# Nanobody mutations against acyl-CoA thioesterase

Target, an acyl-CoA thioesterase from Gammaproteobacteria: MLHPRSTPGRVSGLLRNSPVKYTTNITVGFRHVDWARIVFYPRYFEMFNQVVEQWFEESLQCPFYRLHEEWGNGIPLVDSACQFSRANHLGEQITFTLGVQKLGSRSFTVVIEGLHRGELCVSARLTMVWVTLSEPLAAIPIPDSVRQVMADYLATSDESEAIA

Starting nanobody, numbered sequentially like the target: QVQLVESGGGLVQAGGSLRLSCAASGAGVKPSLMTWFRQAPGKEREFVAAVMKFFIMTTYLPSVKGRFTISRDNAKNTVYLQMSSLKPEDTAVYYCGGFSGDDDDDFEVEMYWGQGTQVTVSS

Folding the sequences together gives this model.
């Protein structure tokens, strides 16, 4: 996935030997399941939102209240794709990983995978655009401080294809 | 082309309530971010509230937080602004705005504005 772009993190300081992934666990509770005790599929999107929000706060040091209220910015979702491989049941702990598949000037794409006992249950690809909420409402470049950290999570196409 | 049509404005006494609606029609593209802005006479347009389509995430101008609630009805392709405890300083033309993008190779950011609806709060 190639765009004309600068090397993330400048030449001197940010050499990446392997991709970093954000990891968090979500336990399936009553709020997630239907009468069959299986996660109702829209609840996975709520879990994805939680993973992104936690990643922003914990890794990017950009909690959503700062993003929205202090900076006056937002990250609307402009594209999504999701694959459901195995059902998740009440009480299961899903281990979610998040990596960055594509990092553009004003947009970024993350891949989120949810595993239970080492088996892939769900995966999603989400593309978001960085916008200002002030006048004029517009897409703007991802702030350098945030983009710099996102780059640590960026998988390269060469790395992905070499493994496959 | 997407059209945004605001409604629900009017004259109300201080302390009262109004609900503004913004209906999106046309092209079939639903904006991923819907906003409300307002413009009082002689002032610049200012942000009031926003809601995103897929993240249940809302944000507000500090002076209206706790008094205004933005919400949306995806089935009706409509965004609402429930305004309560209205004050004379809330008097303005309220504009609905939308932002959408496309995920294919010719990604384009599109911004849409409505014509506005007048809200007047009398003392």
């Amino acid at each position: 996935m190639l765009h004309p772009r600068s090397t993330p993190g400048r030449v001197s300081g940010l050499l990446r030997n392997s991709p970093v992934k954000y990891t968090t666990n979500i336990t399936v509770g009553f709020r997630h399941v239907d009468w069959a005790r299986i996660v109702f599929y829209p609840r996975y999107f709520e879990m994805f939102n939680q993973v992104v929000e936690q990643w922003f706060e914990e890794s990017l040091q950009c909690p959503f209240y700062r993003l929205h209220e202090e900076w006056g910015n937002g990250i609307p979702l402009v594209d999504s794709a999701c694959q459901f491989s195995r059902a998740n049941h009440l009480g299961e702990q899903i281990t979610f990983t998040l990596g960055v598949q594509k990092l553009g000037s004003r947009s970024f794409t993350v891949v989120i995978e949810g595993l239970h006992r080492g088996e892939l249950c769900v995966s999603a690809r989400l593309t978001m655009v960085w916008v200002t909420l002030s006048e004029p409402l517009a897409a703007i470049p991802i702030p350098d401080s945030v983009r710099q950290v996102m780059a640590d999570y960026l998988a390269t196409s060469d790395e992905s294809e070499a493994i496959a | 082309q997407v059209q945004l049509v605001e409604s629900g404005g009017g004259l109300v006494q201080a302390g009262g309530s109004l609900r503004l609606s913004c209906a999106a029609s046309g092209a079939g593209v639903k904006p991923s971010l819907m906003t409300w802005f307002r413009q009082a006479p002689g002032k610049e347009r200012e942000f009031v509230a926003a809601v995103m389509k897929f993240f249940i995430m809302t944000t507000y101008l500090p002076s209206v937080k706790g008094r205004f609630t933005i919400s949306r009805d995806n089935a009706k392709n409509t965004v609402y602004l429930q305004m309560s405890s209205l004050k004379p300083e809330d008097t303005a033309v309220y504009y609905c705005g939308g932002f959408s993008g496309d995920d294919d190779d010719d990604f384009e950011v599109e911004m849409y504005w409505g014509q506005g609806t007048q809200v007047t709060v009398s003392s």

All structures and binding outcomes here are computed, not measured.

## A50L, F55L, G101D

Problem: How do two CDR2 leucines and a CDR3 aspartate affect the starting design?

Solution: The variant is predicted to bind much more weakly, with no reliable pose. Binder Phe55 originally rests against target Asn49, Val52 and Met128, while Ala50 and Gly101 only graze the target. Leucine may fill the Phe55 site poorly, but any of the mutations could be responsible. The start remains the working design.

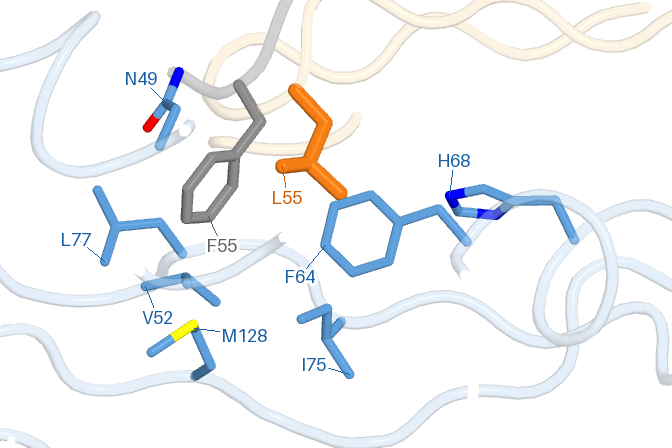
F55L near target Asn49, Val52 and Met128, with the old side chain gray, the new one orange and target residues blue. Each close-up shows one of several predicted models, with close polar atoms joined by dashes; a bond that most other predictions lack is treated as absent in the text.

## F54A, F55G, D103P

Problem: What happens with smaller CDR2 residues and a CDR3 proline?

Solution: The set is predicted to be strongly deleterious and is dropped. No dependable pose emerges. Removing the rings that touch target Leu77 and the Val52/Met128 patch probably costs more than relieving repulsion between binder Asp103 and target Asp79 could repay.

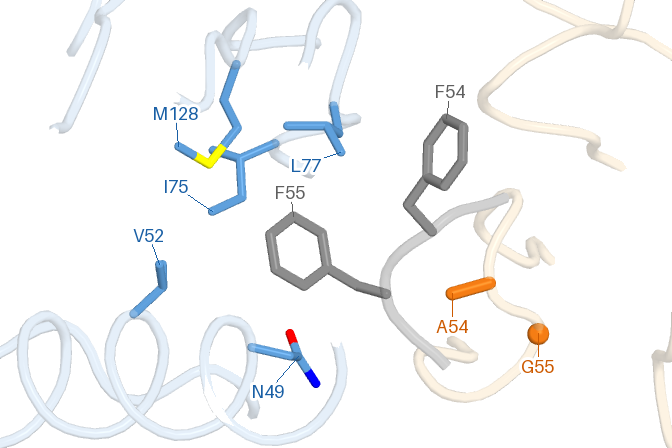
F54A and F55G near target Leu77 and Met128, with the variant overlaid on the earlier pose.

## M52F, F55E

Problem: How does CDR2 respond to phenylalanine at 52 and glutamate at 55?

Solution: Much weaker binding is predicted, so neither is kept. Binder Met52 lies along target Gly74, Ile75 and Pro76, but the variant cannot be placed reliably. Burying a charge in the largely nonpolar Phe55 site is a plausible cause.

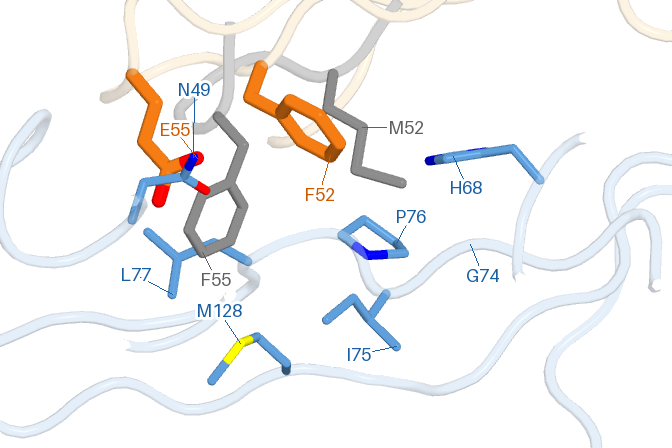
M52F and F55E near target Ile75, Pro76 and Met128.

## M52Y, F99L, F107L

Problem: What follows from a CDR2 tyrosine and two CDR3 leucines?

Solution: The combination is predicted to be beneficial and becomes the working design. Binder Tyr52 retains contact with target Ile75 and Pro76 and adds hydrogen bonds to His68 and the Ile75 backbone. Leu99 keeps target Pro76 but loses Val129 and Val131, and neither residue at 107 makes steady contact. The hydrogen bonds are the likeliest benefit, though M52Y is not tested alone.

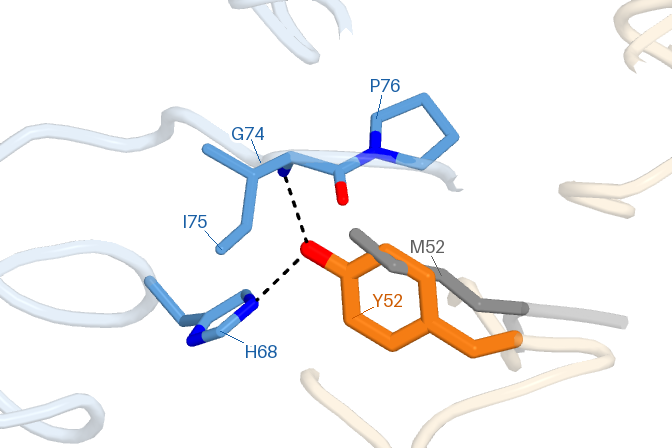
M52Y beside target His68, Ile75 and Pro76.

## F54W, F55Y, G101K

Problem: What do larger CDR2 aromatics and a CDR3 lysine do?

Solution: This variant is predicted to bind far more weakly and is discarded. In the working design, binder Phe54 touches target Phe48, Asn49, Leu77 and Leu126, and Phe55 also reaches Phe64 and Ile75. Extra bulk may not fit, but without a trustworthy pose this remains a guess.

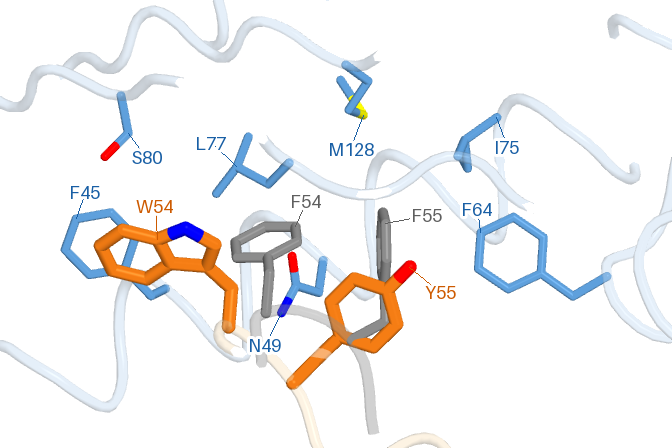
F54W and F55Y near target Asn49, Leu77 and Met128.

## L33F, F54R, L107I

Problem: How does the design fare with a mutation in each CDR?

Solution: The predicted effect is strongly deleterious, leaving no credible pose, and the working design stands. Arginine brings charge to the mostly hydrophobic surroundings of binder Phe54, while Phe33 might crowd target Pro76, which Leu33 touches. Leu107 has no steady contact to lose.

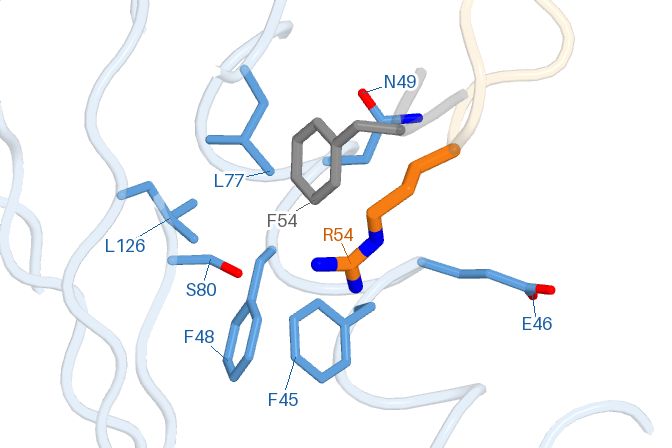
F54R near target Phe48, Leu77 and Leu126, with the variant overlaid on the earlier pose.

## F55E, D102E

Problem: What is the effect of glutamates in CDR2 and CDR3?

Solution: Binding is predicted to be far weaker, with no settled pose, and both are dropped. D102E conservatively changes a residue that only brushes target Val78. Suspicion therefore falls on F55E, which swaps a ring for a charge beside target Val52, Ile75 and Met128.

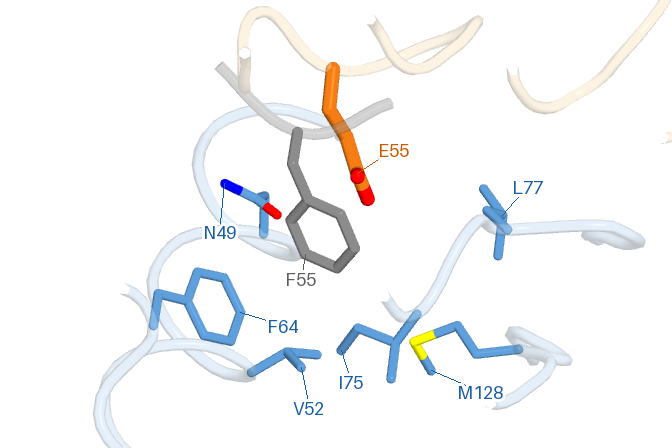
F55E near target Val52, Phe64, Ile75 and Met128.

## Y52F, M57G

Problem: What if CDR2 loses a hydroxyl at 52 and its side chain at 57?

Solution: The pair is predicted to be strongly deleterious and is not kept. Binder Phe52 still touches target His68 and Pro76, but both hydrogen bonds disappear. Gly57 gives up the methionine's contacts with target Phe64 and His68. Either loss could matter.

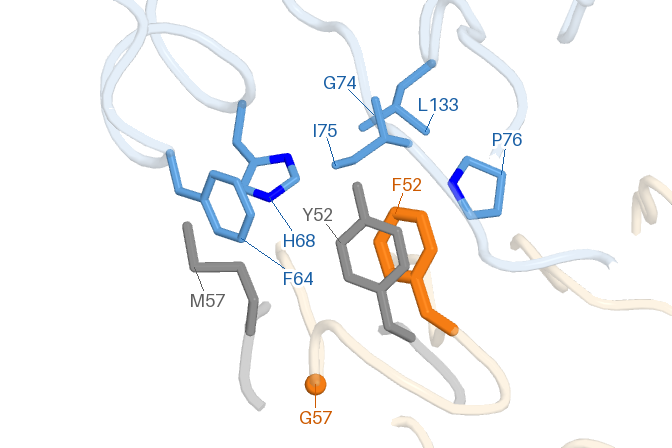
Y52F and M57G near target Phe64, His68 and Pro76.

## M57G, M111T

Problem: How does M57G fare alongside a CDR3 threonine?

Solution: Tighter binding is predicted, and both mutations enter the working design. Binder Gly57 again loses target Phe64 and His68, while Thr111 keeps Leu137 but loses Ala138. These contacts do not explain the gain. Still, Gly57 is tolerated here, which points toward Y52F as the previous variant's liability.

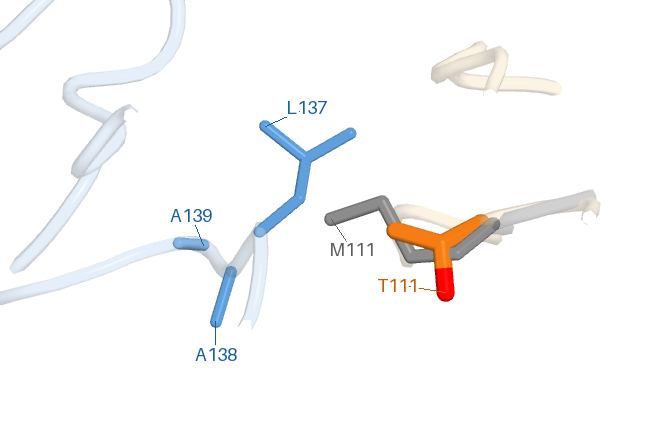
M111T beside target Leu137, Ala138 and Ala139.

## L107M, T111Y

Problem: What do methionine and tyrosine do in CDR3?

Solution: The variant is predicted to bind much more weakly and is set aside. Binder Met107, like leucine, only skims target Ser107, and Tyr111 still meets Leu137. Elsewhere, binder Phe37 loses target Glu135 and Leu99 loses Leu137, so the bulky tyrosine may be displacing its neighbors.

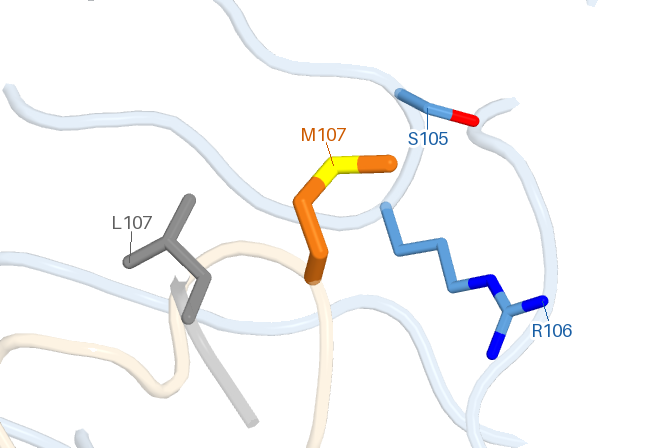
L107M near target Ser105 and Arg106, with the old binder overlaid on the new pose.

## Y52F, F55T

Problem: How does CDR2 fare with phenylalanine at 52 and threonine at 55?

Solution: These mutations are predicted to be deleterious, so the working design is unchanged. Binder Phe52 again lacks the tyrosine's hydrogen bonds. Thr55 makes a backbone hydrogen bond to target Asn49 but loses Val52, Ile75 and Met128. A new contact between binder Ile56 and target His68 apparently cannot compensate.

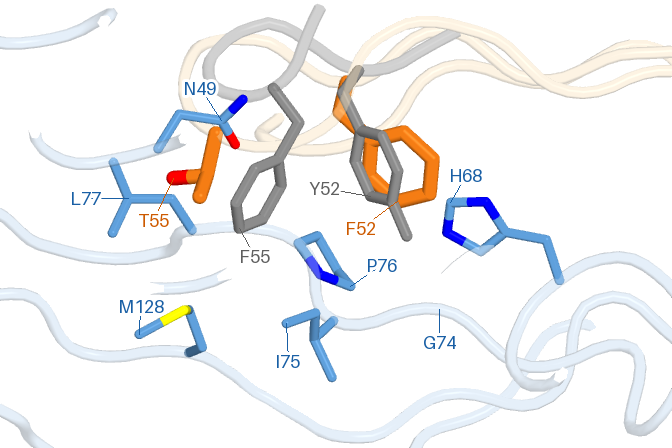
Y52F and F55T near target Asn49, His68 and Ile75.

## F54D, I56M

Problem: What comes of an aspartate and a methionine in CDR2?

Solution: Weaker binding is predicted, and neither carries forward. Binder Asp54 still touches target Leu77, a poor partner for a carboxylate, which may explain the decline. Met56 exchanges target Glu46 for Asn49, Phe64 and Ile75, while binder framework residue Phe37 loses target Glu135.

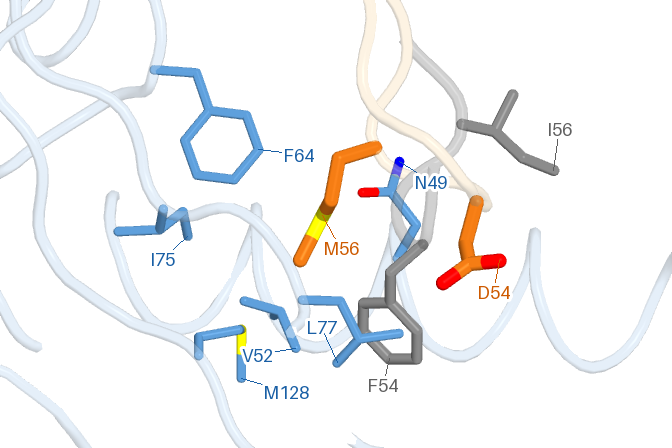
F54D and I56M near target Asn49, Ile75 and Leu77, with the old binder overlaid on the new pose.

## S32G, L33V, A50N

Problem: What happens with smaller CDR1 residues and a CDR2 asparagine?

Solution: The trio is predicted to be highly deleterious and is dropped, with its pose uncertain. Glycine removes the binder Ser32 hydroxyl that hydrogen-bonds to the target Leu77 backbone. Valine may fall short of target Pro76, and Asn50 adds polarity near Leu133. Their effects cannot be separated.

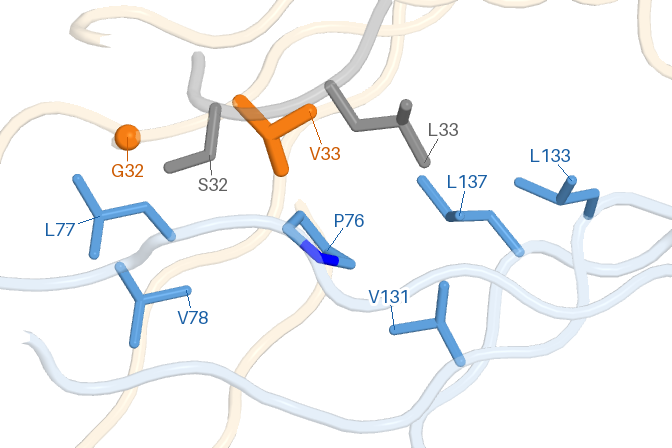
S32G and L33V near target Pro76 and Leu77.

## I56F, L107D

Problem: How do a CDR2 phenylalanine and a CDR3 aspartate affect binding?

Solution: The variant is predicted to bind more tightly and becomes the working design. Binder Phe56 touches target Glu46, as isoleucine does. Where leucine only grazes target Ser107, binder Asp107 hydrogen-bonds to that serine and to the backbone of Ser105, Arg106 and Ser107. Carboxylates suit such backbone NH groups. Binder Asp106 also gains a backbone hydrogen bond to target Ser107, and Glu108 a salt bridge with target Arg106. This network probably drives the gain, although I56F may contribute.

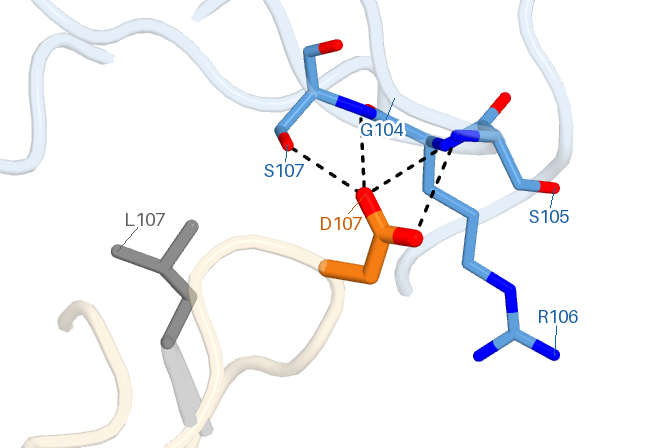
L107D beside target Ser105, Arg106 and Ser107, with the old binder overlaid on the new pose.

## F55Y, L99K

Problem: What results from a CDR2 tyrosine and a CDR3 lysine?

Solution: Predicted binding is far weaker, no reliable pose forms, and both are discarded. Lysine puts charge where binder Leu99 meets target Pro76, Val131 and Leu137. Tyrosine adds a hydroxyl to the mostly nonpolar Phe55 site. Either could be disruptive.

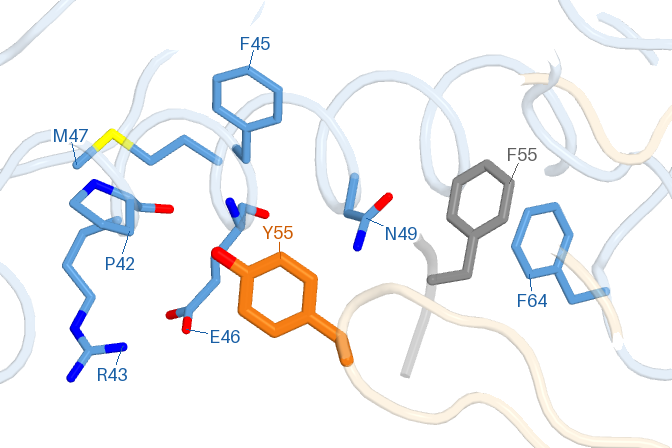
F55Y near target Phe45, Glu46 and Asn49, with the variant overlaid on the earlier pose.

## The final design

The best design overall is the last working design: QVQLVESGGGLVQAGGSLRLSCAASGAGVKPSLMTWFRQAPGKEREFVAAVYKFFFGTTYLPSVKGRFTISRDNAKNTVYLQMSSLKPEDTAVYYCGGLSGDDDDDDEVETYWGQGTQVTVSS

It carries M52Y, I56F, M57G, F99L, F107D (by way of leucine) and M111T. It is predicted to bind much more tightly than the start, with a confidently modelled interface.

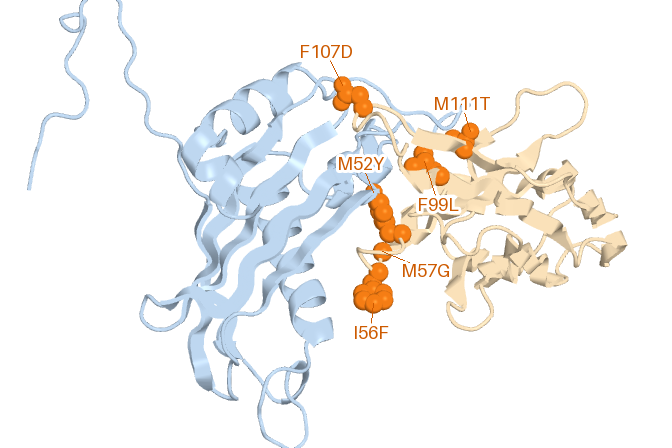
The final complex, with the target pale blue, the binder pale orange and side chains differing from the start as orange spheres.

## What this target wants

In CDR2, the predictions favor Tyr52, hydrogen-bonded to target His68 and the Ile75 backbone, Phe54 against target Leu77, and Phe55 against target Val52, Ile75 and Met128. Every variant replacing Phe54 or Phe55 is predicted to bind more weakly, though each carries other mutations too.

In CDR3, they favor nonpolar Leu99 against target Pro76, Val131 and Leu137, and compact Thr111 beside Leu137. They also favor an acidic stretch, with binder Asp107 engaging target Ser105 to Ser107, and Asp106 and Glu108 pairing with target Lys102 and Arg106.

The favored design keeps CDR1 Ser32 and Leu33 against target Leu77 and Pro76. Its framework contributes Phe37 and Phe47 along target Leu133 to Leu137, while Arg45 and Lys65 form salt bridges with target Glu135 and Glu69.

The predictions argue against charge at binder positions 54, 55 and 99, shrinking or enlarging the rings at 54 and 55, removing the Tyr52 hydroxyl, and placing a bulky aromatic at 111.